Scientist: The target is a single-stranded DNA-binding protein from Betaproteobacteria.

Target sequence: MSTPQEAIKLNLKPNQSVLRGRVNTIRKSEEFFYTEVTLPAPDEYSPPATVEVRSKKRIGQSGETIECLVSCGGYRGKSFVYTDKETGERFSRRPVVNSYYALED

Starting binder: GLSPEFQALMNPEERQEYEEDQQVIAEMERNAPAGGELREYYEHMIREVRELFDRASYEQVMRRLQ

Folding the sequences together gives this model.
């Protein structure tokens, strides 16, 4: 079976990417794992990013640096209301929630 | 989804938000992959989102009616 690194050498399909980073925390809910991964900063002038990777199987352990192929997706989340401080007018906004799903090797 | 009886308790703003929630869910369903493990994940994700939206709407209405 291919390792994540070997899968990367094949072909990226649309909306796929490779994420490399350090595993912070892992939780399981129902049949899926939710792994928090800190991505290294792309250069010394940029902050590192933290993302959540979802998967059917455990993809690493806390403190481990991993590489994984993911499908990039997302959805529109629950709306929330805020008030314009100048006019007092109420507005509703739905945030976009990005998702990364680890593909099996 | 919330029951028709519960939906009847909603005010116009809550009802409009609930209807928008259903449109978001329908869009996710239309965009789900055709099959495979990724499809299974999308179905799981849609179920979770539906539950989250329903709980939020339920709590909002109940808080108002207290």
């Amino acid at each position: 079976m291919s390792t994540p690194q070997e899968a990367i050498k094949l072909n990226l399909k649309p909306n796929q990417s490779v994420l490399r980073g350090r595993v912070n925390t892992i939780r399981k809910s129902e049949e899926f794992f939710y792994t928090e991964v800190t991505l290294p900063a792309p250069d010394e002038y940029s902050p590192p990013a933290t993302v959540e990777v979802r998967s059917k199987k455990r993809i690493g352990q806390s403190g481990e640096t991993i590489e994984c192929l993911v499908s990039c997706g997302g959805y529109r989340g629950k709306s929330f209301v805020y008030t314009d401080k100048e006019t007092g007018e109420r507005f509703s906004r739905r945030p976009v929630v990005n998702s990364y799903y680890a593909l099996e090797d | 989804g919330l029951s028709p009886e519960f939906q009847a308790l909603m005010n116009p703003e809550e009802r409009q938000e609930y209807e928008e929630d259903q449109q978001v869910i329908a869009e996710m369903e239309r965009n789900a992959p055709a099959g495979g493990e990724l499809r299974e994940y999308y179905e799981h994700m849609i179920r979770e989102v539906r539950e989250l939206f329903d709980r939020a709407s339920y709590e909002q209405v109940m808080r108002r009616l207290q």

Colleague: All structures and binding effects here are computed, not measured.

Scientist: Binder Met45 rests against target Tyr75. How does Met45 to Arg affect binding strength?

Colleague: It is predicted to decrease. Arg45 hydrogen-bonds to Tyr75 but sits beside target Arg54, so charge repulsion is the likely cost.

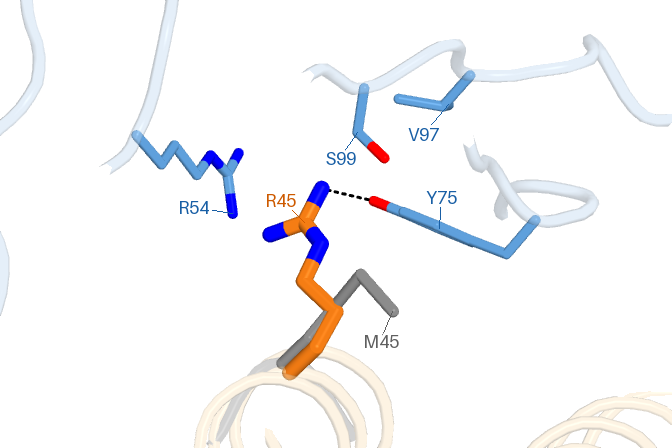
Met45 to Arg near Arg54 and Tyr75, with the old side chain gray, the new one orange and target residues blue. These views use one predicted model apiece and draw its polar contacts as dashes; the description keeps to bonds found in a majority of the models.

Scientist: Summarise the consequence of Glu20 to Arg, Met28 to Gln and Ala56 to Ile. These positions graze target Arg94, touch Tyr75 and touch Lys78, respectively.

Colleague: Greatly reduced binding is predicted. No reliable complex emerges, so contacts cannot explain it.

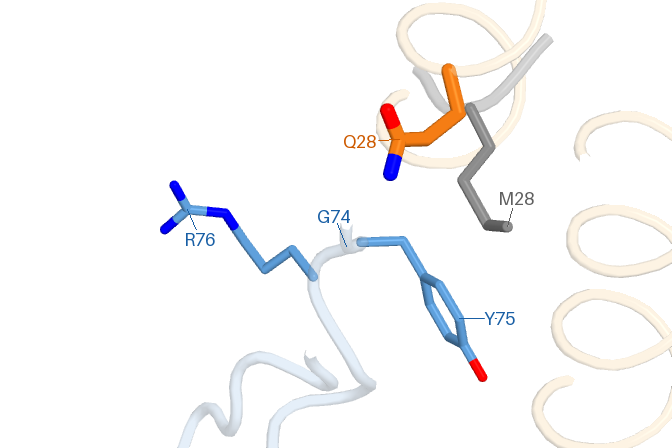
Met28 to Gln near target Tyr75 and Arg76.

Scientist: What is expected from Glu17 to Ala, Glu20 to Trp and His44 to Val? Glu17 binds target Lys78 and Ser79, Glu20 grazes Arg94, and His44 hydrogen-bonds to Glu30 and Tyr34.

Colleague: Probably much diminished binding, with no convincing placement. Losing polar partners may contribute.

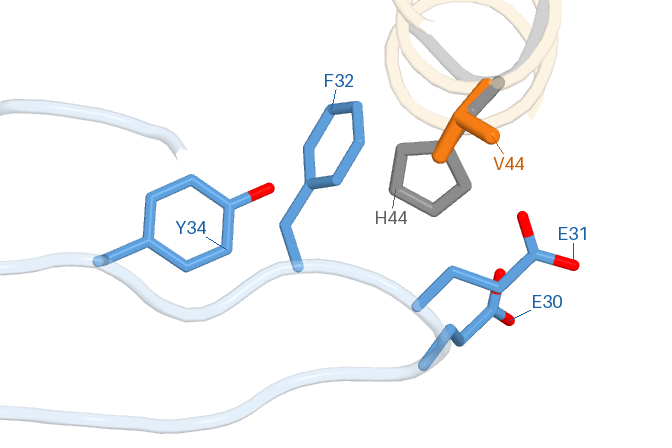
His44 to Val near target Glu30, Phe32 and Tyr34.

Scientist: Identify the impact of Leu38 to Val, His44 to Ser and Glu48 to Asp. Leu38 touches target Ser71 and Tyr101; the others hydrogen-bond to Tyr34.

Colleague: Predicted binding strength decreases. Ser44 and Asp48 engage target Arg54 instead of Tyr34, and Val38 loses Tyr101. The shorter side chains may lack reach.

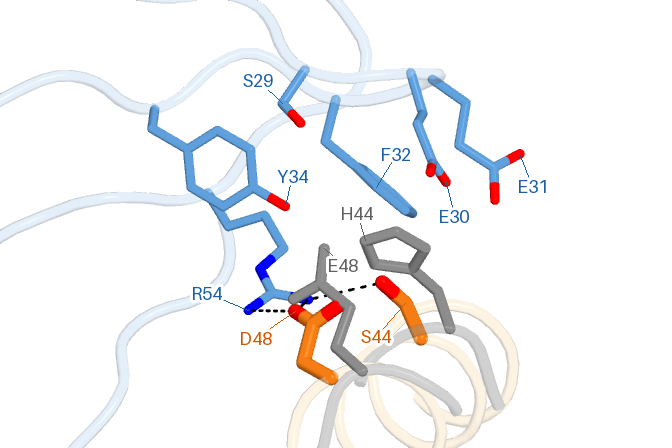
His44 to Ser and Glu48 to Asp near target Tyr34 and Arg54.

Scientist: And the Phe53 to Gln variant? The ring lies against target Gly77 and Lys78.

Colleague: Reduced binding is predicted. Gln53 only skims Lys78 and Arg94, suggesting this loop prefers a broad, flat partner.

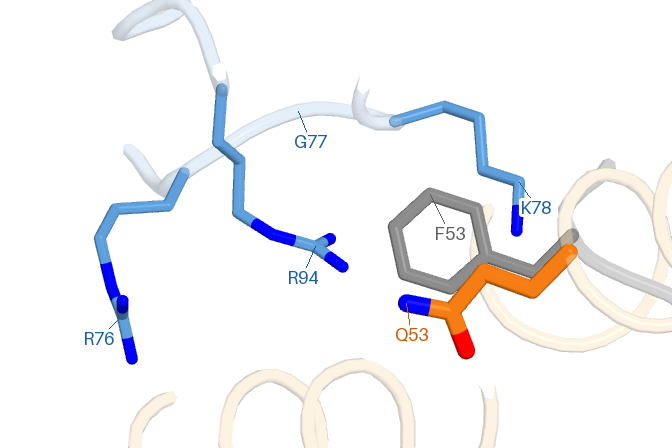
Phe53 to Gln near target Gly77 and Lys78.

Scientist: Arg47 just brushes target Glu30 and Glu31. What is expected from Arg47 to Lys?

Colleague: Probably unchanged binding, so the starting design remains the reference. Lys47 makes no lasting contact, but there was little to lose.

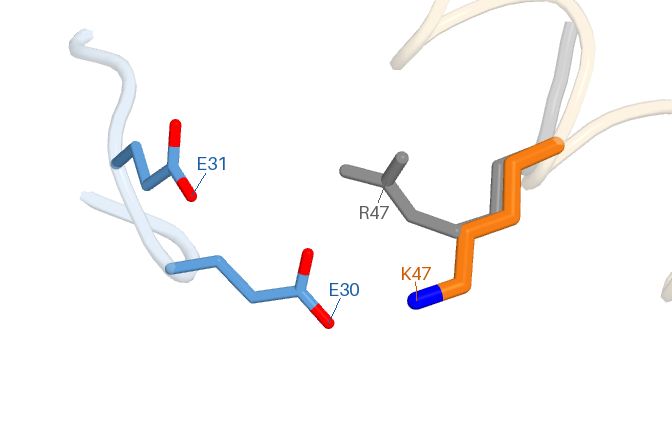
Arg47 to Lys near target Glu30 and Glu31.

Scientist: What about His44 to Asn, Val49 to Ala and Phe53 to Tyr? His44 contacts target Glu30, Phe32 and Tyr34, Val49 touches Tyr75, and Phe53 covers Gly77 and Lys78.

Colleague: Predicted binding strength increases, making this the reference. Asn44 hydrogen-bonds to target Arg54, and Ala49 still touches Tyr75. Tyr53 keeps the ring's packing and adds a hydrogen bond to the Arg76 backbone, a plausible gain, though the substitutions cannot be credited separately.

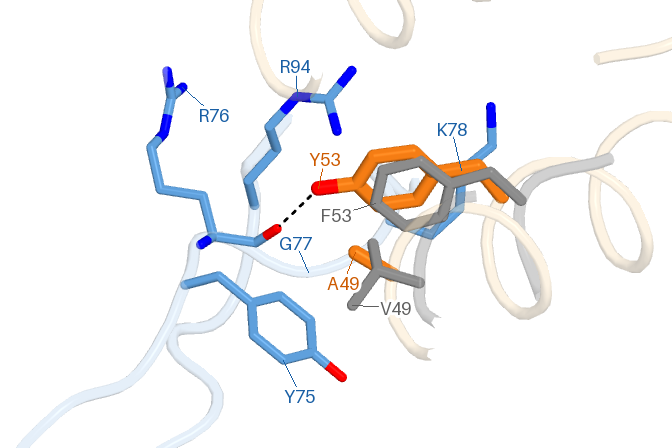
Phe53 to Tyr and Val49 to Ala near target Tyr75, Arg76 and Lys78.

Scientist: Summarise Glu17 to Leu, Glu20 to Leu and Leu52 to Phe. Both glutamates graze target Arg94, and Leu52 touches Lys78.

Colleague: Sharply reduced binding is predicted, without a credible complex. Removing acids near a basic surface may contribute.

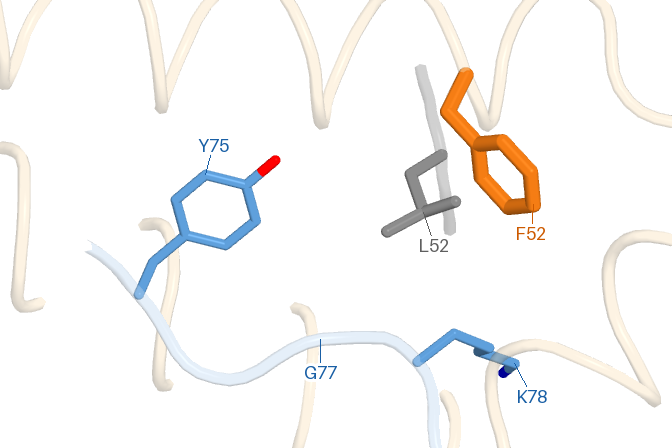
Leu52 to Phe, overlaid on the earlier pose, near target Gly77 and Lys78.

Scientist: What is expected from Glu17 to Gln, Arg47 to Tyr and Glu48 to Ser? The first two make glancing contacts, while Glu48 now binds target Arg54 and Tyr75.

Colleague: Probably far weaker binding, with the placement uncertain. Losing Glu48's salt bridge is one suspect.

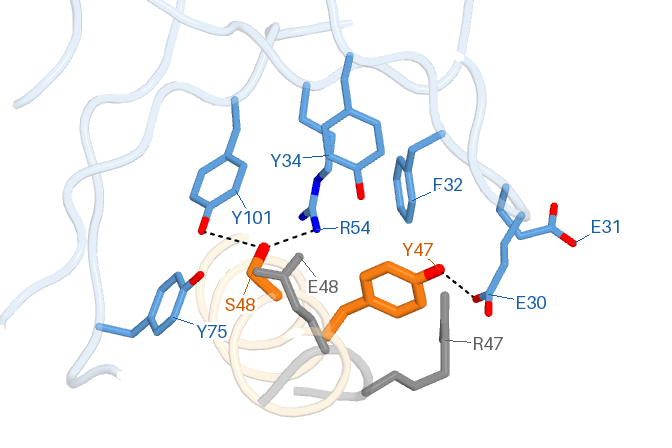
Glu48 to Ser and Arg47 to Tyr near target Phe32, Arg54 and Tyr75.

Scientist: Identify the impact of Val24 to Trp, Glu37 to Trp and Tyr53 to Leu. Val24 touches target Arg94, Glu37 hydrogen-bonds to Tyr101, and Tyr53 to the Arg76 backbone.

Colleague: Predicted binding strength falls steeply, and no dependable pose appears. Added bulk or lost hydrogen bonds could be responsible.

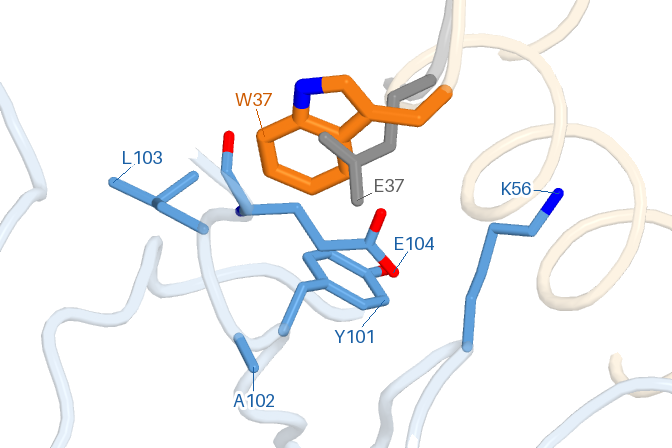
Glu37 to Trp near target Tyr101 and Glu104.

Scientist: Met45 now touches target Gly74 and Tyr75. What follows from Met45 to Asp?

Colleague: Enhanced binding is predicted, and this becomes the reference. Asp45 forms a salt bridge with target Arg54 and hydrogen-bonds to Ser99 and Tyr101. Since arginine here fared worse, complementing Arg54's charge likely matters.

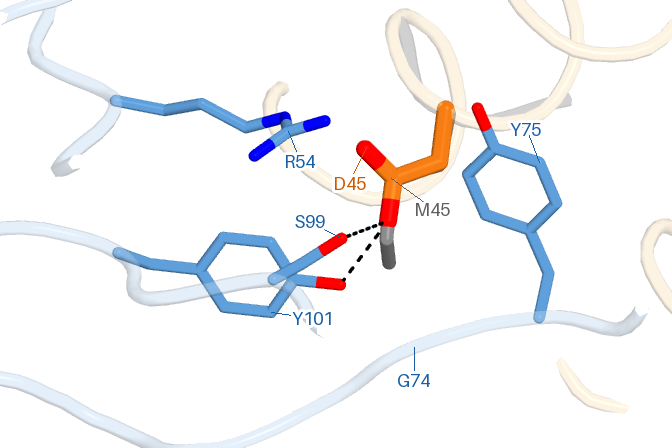
Met45 to Asp near target Arg54, Ser99 and Tyr101.

Scientist: What is expected from Glu13 to Gly, Met28 to Phe and Tyr53 to Phe? Glu13 pairs with target Arg90, Met28 touches Tyr75, and Tyr53 binds the Arg76 backbone.

Colleague: Probably diminished binding. Both phenylalanines retain the packing, but the Arg90 salt bridge and backbone hydrogen bond vanish, and binder Glu48 releases Arg54. These polar losses may explain it.

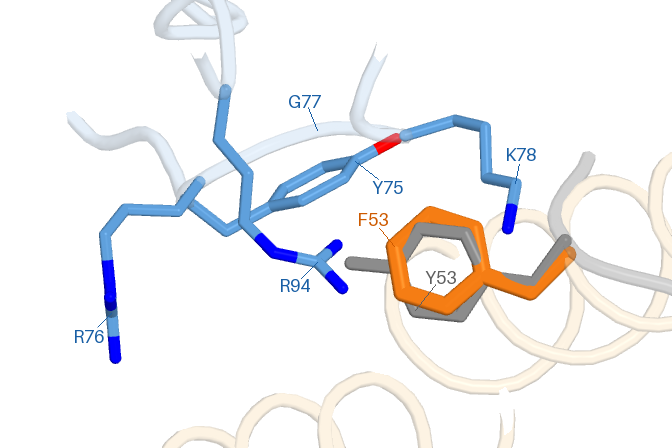
Tyr53 to Phe near target Arg76, Gly77 and Lys78.

Scientist: How do Glu37 to Lys, Tyr42 to His and Tyr53 to Trp affect binding? Glu37 now contacts target Leu103 and Glu104, Tyr42 touches Tyr101, and Tyr53 holds the Arg76 backbone.

Colleague: Predicted strength drops greatly. Lys37 pairs with target Asp105, but His42 loses Tyr101 and Trp53 packs without the hydrogen bond. The new salt bridge apparently cannot compensate.

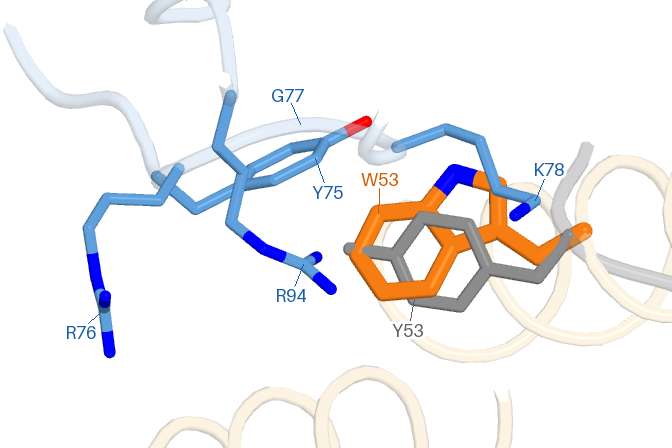
Tyr53 to Trp near target Tyr75, Gly77 and Lys78.

Scientist: Summarise Glu37 to Asp alone. Glu37 touches target Leu103 and hydrogen-bonds to the Glu104 backbone.

Colleague: Much reduced binding is predicted, with no trustworthy pose. The charge is preserved, so glutamate's extra length may matter.

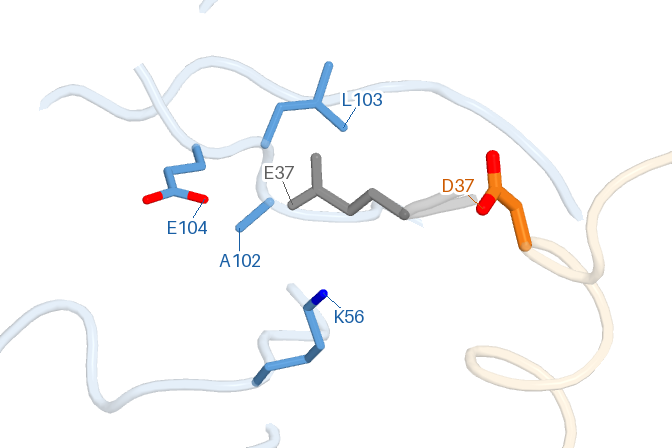
Glu37 to Asp, overlaid on the earlier pose, near target Leu103 and Glu104.

Scientist: What is expected from Asp21 to Glu, Ala49 to Gly and Tyr53 to Phe? Asp21 bridges target Lys78 and Arg94, Ala49 touches Tyr75, and Tyr53 binds the Arg76 backbone.

Colleague: Probably greatly diminished binding. Glu21 keeps only Arg94, Gly49 scarcely reaches Tyr75, and Phe53 touches only Lys78. The grip on this region seems to loosen, and glycine may destabilise the helix.

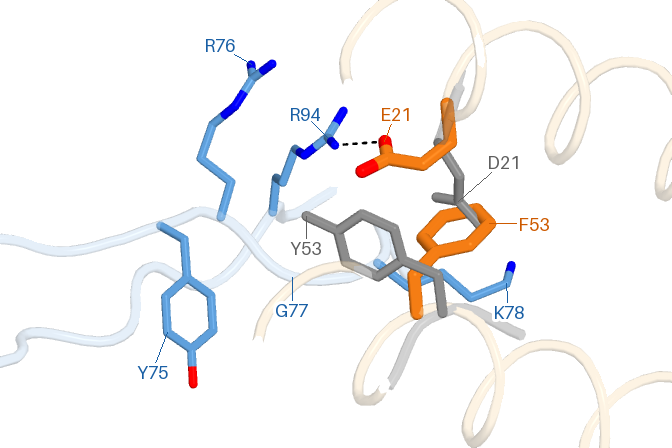
Tyr53 to Phe and Asp21 to Glu near target Lys78 and Arg94.

Scientist: Identify the impact of Asp21 to Lys, Val24 to Trp and Tyr53 to Asp. Asp21 and Val24 both meet target Arg94, while Tyr53 covers Gly77 and Lys78.

Colleague: Predicted binding strength decreases sharply. Trp24 lies along the target loop and Asp53 pairs with Lys78, but Lys21 finds no stable partner. Reversing its charge beside basic residues is plausibly costly.

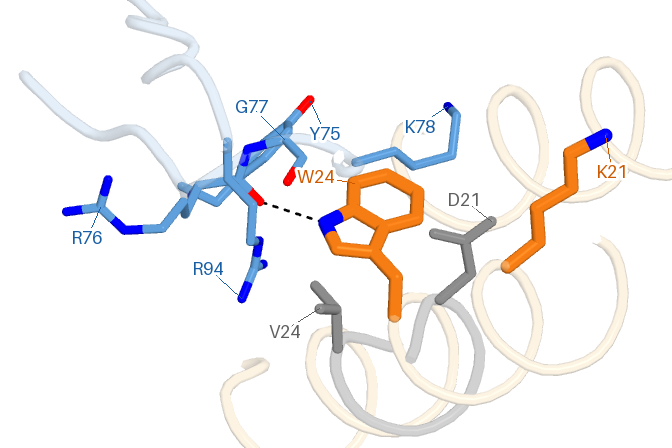
Val24 to Trp and Asp21 to Lys near target Gly77, Lys78 and Arg94.

Scientist: And Glu17 to Ala, Glu37 to Asp and Tyr53 to Asn? Glu17 skims target Lys78, Glu37 holds the Glu104 backbone, and Tyr53 the Arg76 backbone.

Colleague: Strongly reduced binding is predicted. Ala17 stays peripheral, Asp37 turns to target Lys56, and Asn53 hardly meets Lys78. Losing the backbone hydrogen bonds may outweigh the new salt bridge.

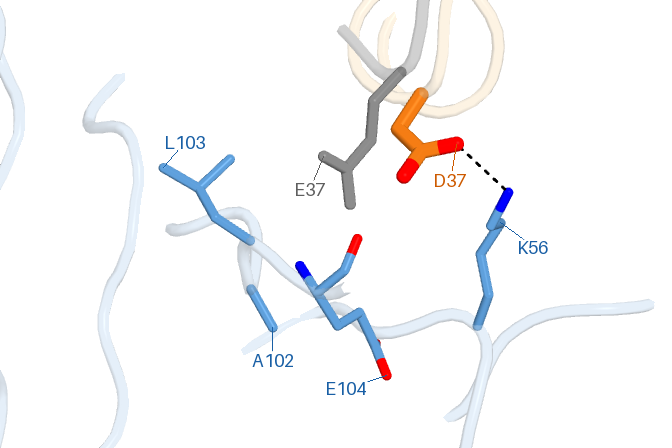
Glu37 to Asp near target Lys56, Leu103 and Glu104.

Scientist: Which design is best overall?

Colleague: The one carrying His44 to Asn, Met45 to Asp, Val49 to Ala and Phe53 to Tyr. It has a confidently modelled interface and far stronger predicted binding than the start.

Final binder: GLSPEFQALMNPEERQEYEEDQQVIAEMERNAPAGGELREYYENDIREARELYDRASYEQVMRRLQ

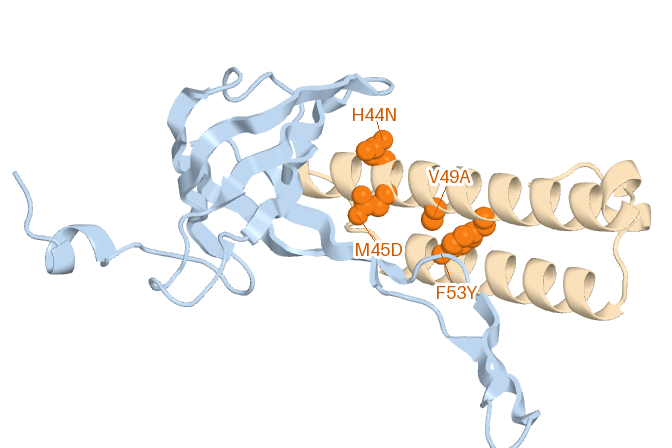
The final complex, with the target pale blue, the binder pale orange and substituted side chains as orange spheres.

Scientist: What does this target want from a binder?

Colleague: The predictions favor acids facing its basic residues: binder Asp45 and Glu48 at Arg54, Asp21 at Lys78 and Arg94, and Glu13 at Arg90. They favor an aromatic ring at binder position 53, against target Gly77 and Lys78, apparently best as tyrosine, which also bonds to the backbone. Binder Tyr41 and Tyr42 pack against target Tyr101, and Met28 and Ala49 against Tyr75, though their individual contributions remain unresolved.

The single substitutions argue against positive charge at binder position 45, glutamine at 53 and shortening Glu37. Grouped variants suggest, less firmly, keeping the acids near the target's basic patch and not trading established contacts for bulk or a new salt bridge.